Changing an antibody Fv against a phage gp6-like head-tail connector protein

The target is a phage gp6-like head-tail connector protein from Acidobacteriota, possibly a single domain of it: MGTVEMTIDDFYSPLDARSELMLDVTCRTLEEDPELKLCEGLRLIEATRTAISRIAPESLDLFESDMLPRMRSILMERFGLSELPSGPVN

The starting Fv, with heavy (HC) and light (LC) chains each numbered sequentially, is: VH: EVQLVESGGGLVQPGGSLRLSCAASGFTLSRYGMHWVRQAPGKGLEWVAYISSSGGSTSYADSVKGRFTISADTSKNTAYLQMNSLRAEDTAVYYCARSRRYGSYLLLYWGQGTLVTVSS VL: DIQMTQSPSSLSASVGDRVTITCRASQSIENYLAWYQQKPGKAPKLLIYSASSLQSGVPSRFSGSRSGTDFTLTISSLQPEDFATYYCQQDLTKPLTFGQGTKVEIK

In silico complex, binder last:
């Protein structure tokens, strides 16, 4: 307890390389794809959640608490939203 | 062991240019976004710029948009802030800070800062 | 852009006092609020992340809380090393925005 030095970045260290790659690609697409529409971005986020639930289900709570807000924040910034959409959009 | 060291600050006349460097060690720039944050003497903190880990996405504060350019050279593990058309109000200590890889834009690691003075 | 309104801008307190600093966001930022301590000539140091989580190595007398868009940093018993300037910051979206700071001075 008292001697372990954990940072919030270290919290994601248990993700395997495949999950890390998927998250990197998702964030890059959300930030950089010039043709992306809001609905496509929201669907990509849900597809990423679904993939994490299959590949690394033990990380799903972490994904929803920390990673999902980053992805939604990227869409908010990109599309000029004044508040984050809650939940998936179909 | 994460360390960020800024350099390149100095005295410059209004309208001039200056390039700041942020040398990173203890991690690879290609895995993390980077920020610049400035603080005018005796004033609060102001976020200035961001570059994504890929280098493909950049963002700027309105006060510097069009005048400042953030970039990164992963082969040198160094981020840069090119500052053009400098104004007196750009006088500040400039910090670089590392973004989280994922999650929030929390600024856990900061450099020591480099002073830029814009004065005629 | 999300505005962070921090109060007070300064306060005087004695060693042992309970100190409370508040910060209000102009819109919902959920728990994406950090608190920093800054001493003269130094970079800011992270104290609290995610509104209430204590950063490693930070004394337990520091705590953070949230009620809606109102956030509070509390120092339960002020120590001599706590005289500094404190900043809140939302870290949800760019542009990242800071409160104007609170200077805590010895009475």
């Amino acid at each position: 307890m008292g001697t372990v030095e954990m940072t919030i970045d270290d919290f994601y260290s248990p993700l395997d390389a495949r999950s890390e790659l998927m998250l990197d690609v998702t964030c890059r697409t959300l930030e950089e794809d010039p043709e992306l529409k809001l609905c496509e971005g929201l669907r990509l986020i849900e597809a990423t959640r679904t993939a994490i639930s299959r590949i690394a289900p033990e990380s799903l709570d972490l994904f929803e608490s920390d990673m999902l807000p980053r992805m939604r924040s990227i869409l908010m910034e990109r599309f000029g939203l004044s508040e984050l959409p809650s939940g998936p959009v179909n | 062991e994460v360390q960020l060291v800024e350099s390149g600050g100095g005295l410059v006349q209004p309208g001039g240019s200056l390039r700041l460097s942020c040398a990173a060690s203890g991690f690879t720039l290609s895995r993390y976004g980077m920020h610049w944050v400035r603080q005018a003497p005796g004033k609060g903190l102001e976020w200035v710029a961001y570059i994504s880990s890929s280098g493909g996405s950049t963002s700027y504060a309105d006060s510097v948009k069009g005048r400042f350019t953030i970039s990164a050279d992963t082969s040198k593990n160094t981020a840069y802030l090119q500052m053009n058309s400098l104004r007196a109000e750009d006088t500040a200590v400039y910090y670089c800070a590392r973004s989280r890889r994922y999650g929030s834009y929390l600024l856990l690691y900061w450099g020591q800062g480099t002073l830029v003075t814009v004065s005629s | 852009d999300i505005q962070m309104t921090q109060s007070p801008s300064s306060l005087s307190a004695s060693v042992g006092d309970r100190v409370t600093i508040t910060c209000r966001a102009s819109q919902s930022i959920e728990n994406y609020l950090a608190w920093y301590q800054q001493k003269p000539g130094k970079a800011p140091k992270l104290l609290i992340y995610s509104a209430s989580s204590l950063q490693s190595g930070v004394p337990s007398r520091f705590s953070g809380s949230r009620s809606g868009t109102d956030f509070t940093l509390t120092i339960s018993s002020l120590q001599p090393e706590d005289f500094a300037t404190y900043y809140c910051q939302q870290d949800l979206t760019k542009p990242l925005t800071f409160g104007q700071g609170t200077k805590v001075e010895i009475k």

Every structure and binding outcome here is a model's prediction, not a measurement.

Is this binder improved by HC R98L+Y102E? It appears not; predicted binding worsens. In CDR-H3, R98 forms a salt bridge with target D9, while Y102 rests against target Y12, L23, D24 and M67. The mutant cannot be placed reliably, perhaps because it loses both a charge pair and a broad ring.

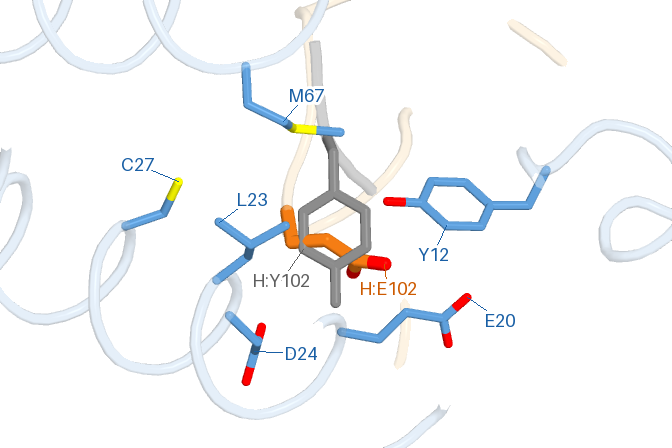
HC Y102E near target Y12, L23, D24 and M67, with the old side chain gray, the new one orange and the target blue. Each close-up shows one of several predicted models, with close polar atoms joined by dashes; some don't hold up in repeat predictions, and the text doesn't count them.

Would HC S52N+LC E30I impair recognition? Yes, severely, the model predicts. S52 in CDR-H2 only grazes target E31 and E32, as E30 in CDR-L1 does target R72. Such faint contacts do not explain the drop.

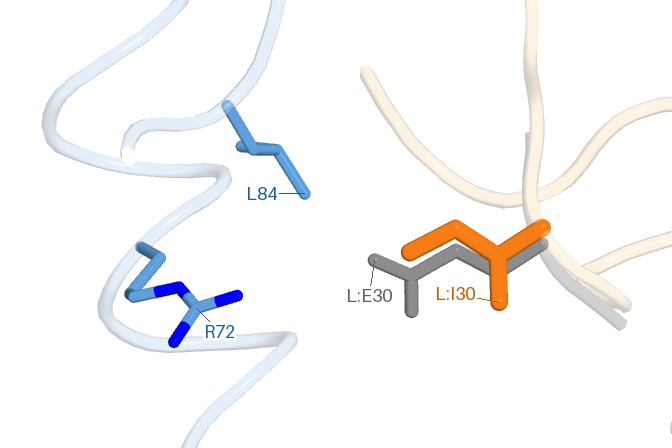
LC E30I, overlaid on the earlier pose, with target R72 and L84.

With HC G56S+LC K94F, is binding tightened or loosened? Much loosened, by the look of the prediction. G56 in CDR-H2 hardly reaches target E32, but K94 in CDR-L3 pairs with target E77. Phenylalanine cannot supply that salt bridge, which may be why no clear binding mode emerges.

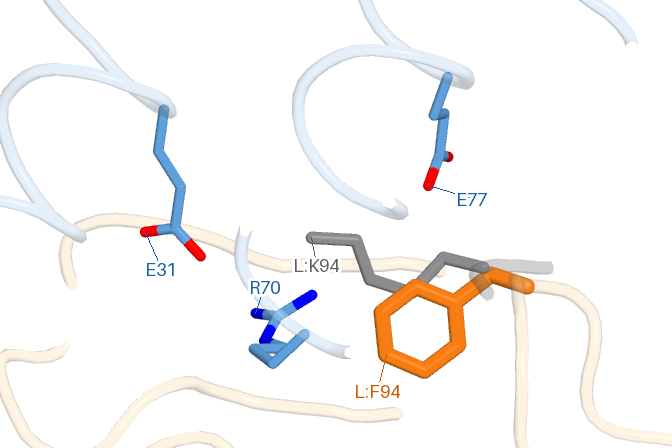
LC K94F with target E31, R70 and E77.

Does HC Y102D+Y105T cost us anything? Yes, a great deal of predicted binding. Y102 loses its ring and brings a negative charge toward its former hydrogen-bond partners, target E20 and D24. Y105, also in CDR-H3, loses the ring that lies against target R70. Either could explain the uncertain placement.

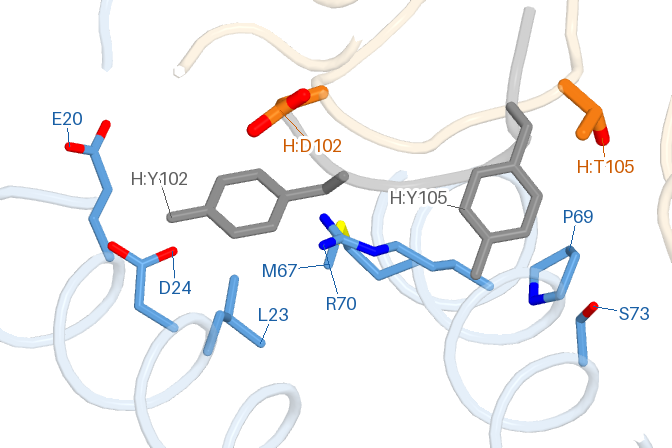
HC Y102D+Y105T with target E20, D24, M67 and R70.

Does HC G56S+Y105W improve the binder? It appears not; modelled binding weakens. S56 gains a hydrogen bond to target E32, and W105 covers target I74 as well as R70. But the Fv shifts, losing the bridge from HC R98 to target D9 and packing against target I8 and R28. Those losses may outweigh the gains.

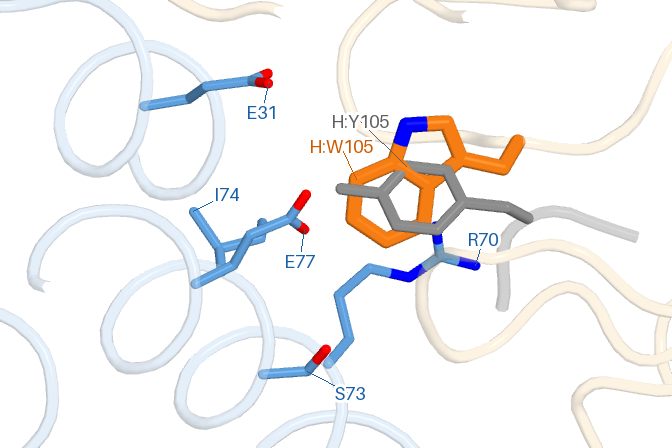
HC Y105W with target R70, S73 and I74.

Is it true that HC G103H+LC L92I would impair recognition? True; predicted recognition falls sharply. G103 in CDR-H3 and L92 in CDR-L3 make backbone-mediated hydrogen bonds with target R70 and S73, respectively. Added bulk or branching might disturb that close approach, though the mutant's pose is too uncertain to tell.

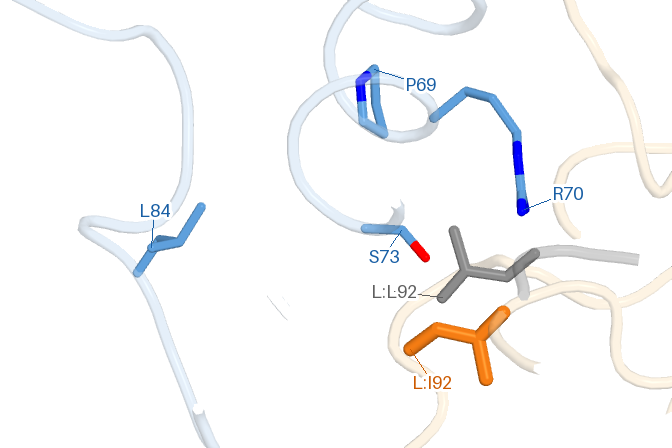
LC L92I with target P69, R70 and S73.

Does HC R101E+Y105N tighten or loosen binding? It loosens it greatly in the model. R101 in CDR-H3 bridges to target E20 and D24, which should repel a glutamate, and asparagine removes the ring beside target R70. No dependable pose remains.

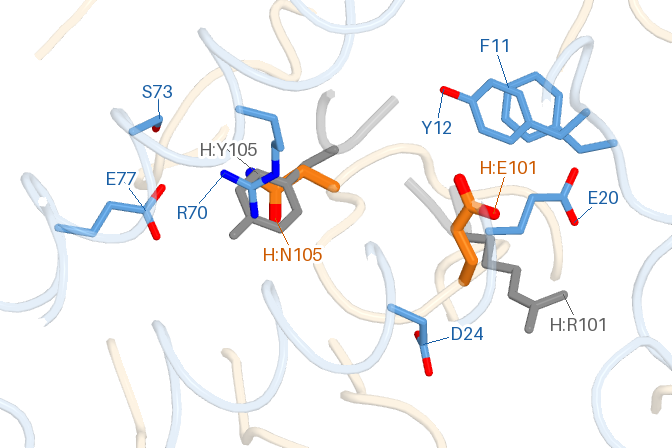
HC R101E+Y105N with target E20, D24 and R70.

Is there a cost to HC S52F+LC T93G? Yes, predicted binding drops steeply. S52 sits at the edge of target E31 and E32, and T93 in CDR-L3 just brushes target S73 and E77. Crowding or a floppier loop is possible, but the contacts do not settle it.

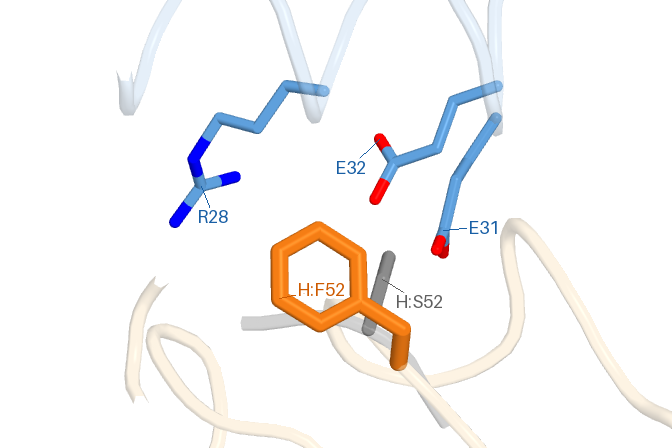
HC S52F with target R28, E31 and E32.

Is the binder better with HC S52P+R100D? It appears not; computed binding is far worse. R100 in CDR-H3 leans on target I8 and bridges to target D9 and D66, so aspartate probably turns attraction into repulsion. Proline may also distort CDR-H2, and the Fv finds no convincing position.

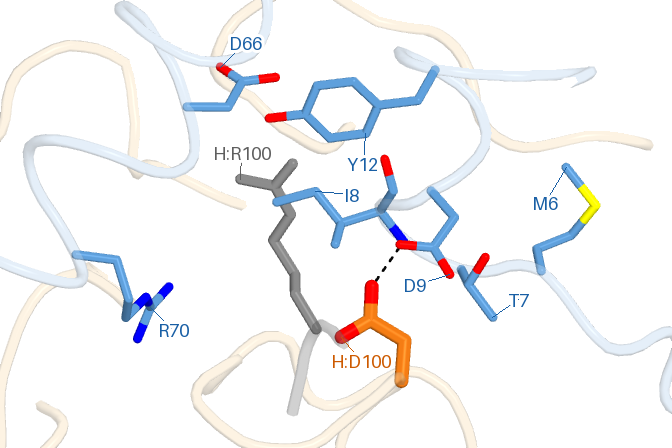
HC R100D with target I8, D9 and D66.

Would recognition suffer with HC Y105F+L106K? No, it is predicted to improve greatly. F105 keeps a ring against target R70. Next door in CDR-H3, L106 scarcely meets target I8, whereas K106 hydrogen-bonds to the backbone of target D9, in an acidic loop that should welcome lysine. The Fv shifts: HC Y32 engages target D10, and HC R100 trades target I8 and D9 for D10 and Y12. The two changes share the credit, and both carry forward as the running best.

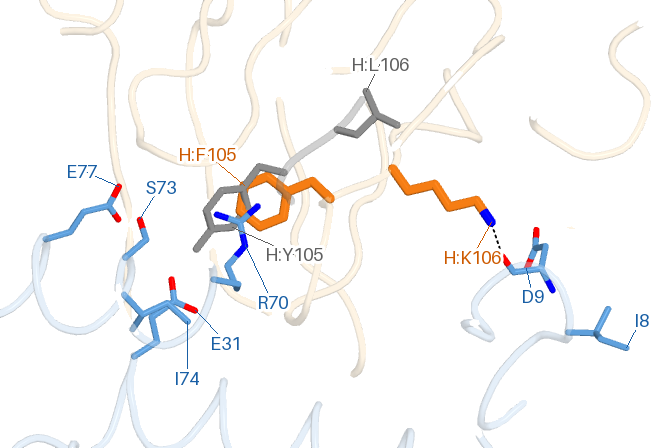
HC Y105F+L106K with target I8, D9 and R70.

With HC R100W+Y102I, is binding tighter or looser than in the running best? Far looser, the prediction suggests. R100 hydrogen-bonds to target D10 and Y12, while Y102 spans target Y12, L23, C27 and M67 and hydrogen-bonds to target E20. The replacements leave no trustworthy pose, so hydrophobic bulk alone seems insufficient.

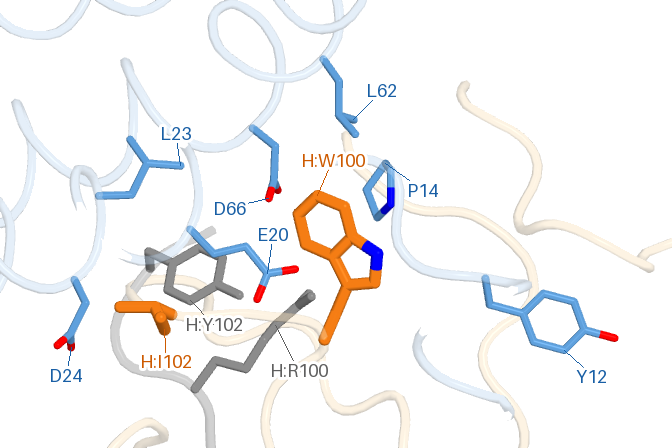
HC R100W+Y102I with target Y12, E20, L23 and D24.

Does HC S57P+F105R cost any binding? Yes, the predicted loss is large. In CDR-H2, P57 nearly loses the contact S57 makes with target E31. R105 gains a salt bridge to target E77 but presses its positive charge against target R70. The Fv moves and loses contacts with target D10 and Y12, probably more than the new bridge repays.

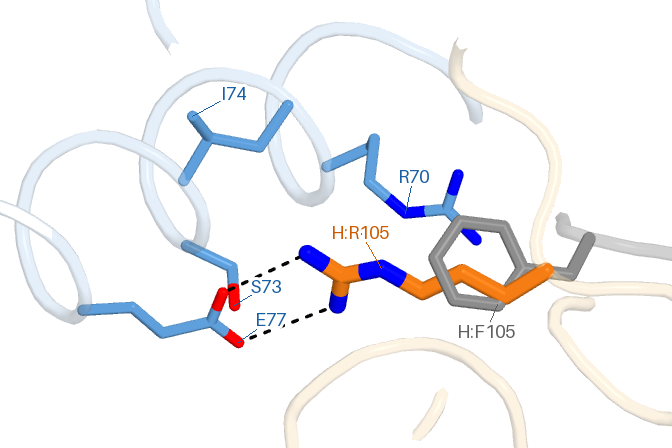
HC F105R with target R70 and E77.

Is LC Y32K+K94V an improvement? It appears not; modelled binding deteriorates badly. Y32 in CDR-L1 lies over target P69 and R70 and hydrogen-bonds to the target backbone. Lysine brings like charge toward R70, and valine removes the bridge from K94 to target E77. Either may account for the unresolved pose.

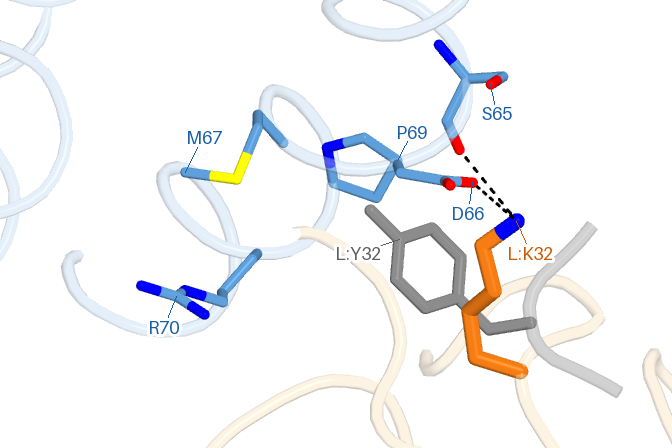
LC Y32K with target D66, P69 and R70.

Should we expect HC K106L+LC D91Q to impair recognition? Yes, the predicted damage is severe. Leucine cannot make the K106 hydrogen bond to target D9, and glutamine removes a negative charge in CDR-L3, where D91 hydrogen-bonds with target R70. The starting design holds a pose with L106, so that reversal alone may not explain why this mutant has none.

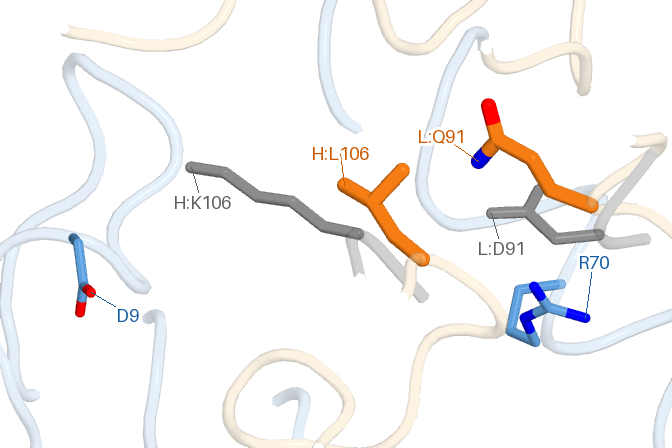
HC K106L+LC D91Q, overlaid on the earlier pose, with target D9 and R70.

Is binding tightened or loosened by HC Y32F+S54P? Tightened, by the look of the model. In CDR-H1, F32 gives up the tyrosine's hydrogen bond to target D10 and now only skims it. In CDR-H2, P54 drops the serine's hydrogen bond to target E32, and HC Y50 lets go of target E31. These losses do not explain the gain, though proline might steady the loop. Both changes are kept.

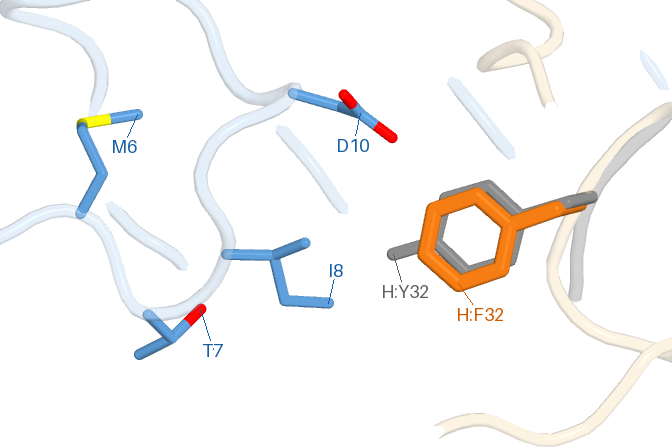
HC Y32F with target I8 and D10.

The best design overall is HC Y32F+S54P+Y105F+L106K, with a confidently modelled interface and far better predicted binding than the start: VH: EVQLVESGGGLVQPGGSLRLSCAASGFTLSRFGMHWVRQAPGKGLEWVAYISSPGGSTSYADSVKGRFTISADTSKNTAYLQMNSLRAEDTAVYYCARSRRYGSFKLLYWGQGTLVTVSS VL: DIQMTQSPSSLSASVGDRVTITCRASQSIENYLAWYQQKPGKAPKLLIYSASSLQSGVPSRFSGSRSGTDFTLTISSLQPEDFATYYCQQDLTKPLTFGQGTKVEIK

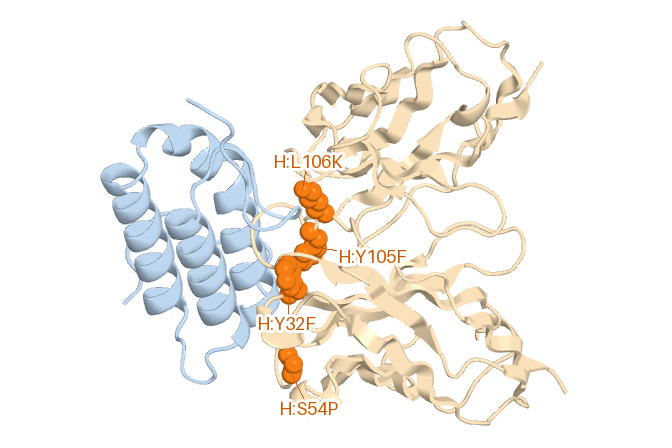
The final complex, with the target pale blue, the binder pale orange and the changed side chains as orange spheres.

What does this target want? Since the changes come in pairs, the lessons for single positions are inferences. The predictions favor positive side chains facing its acidic patches: HC R98, R100 and K106 along the target's D9 to Y12 loop, HC R101 at target D24, and LC K94 at target E31 and E77. They favor tyrosine at HC 102, reaching across target Y12, L23 and M67 to E20. Around target R70 they favor rings at HC F105 and LC Y32, with HC G103, LC D91 and LC L92 preserved for backbone-mediated hydrogen bonds. Small, polar HC S52 suits target E32, while HC 32 and 54 can do without their hydroxyls.

The predictions argue against acids at HC 100 to 102, positive charge replacing the rings beside target R70, hydrophobic substitutes for LC K94, and local gains that pull CDR-H3 away from the target's acidic loop.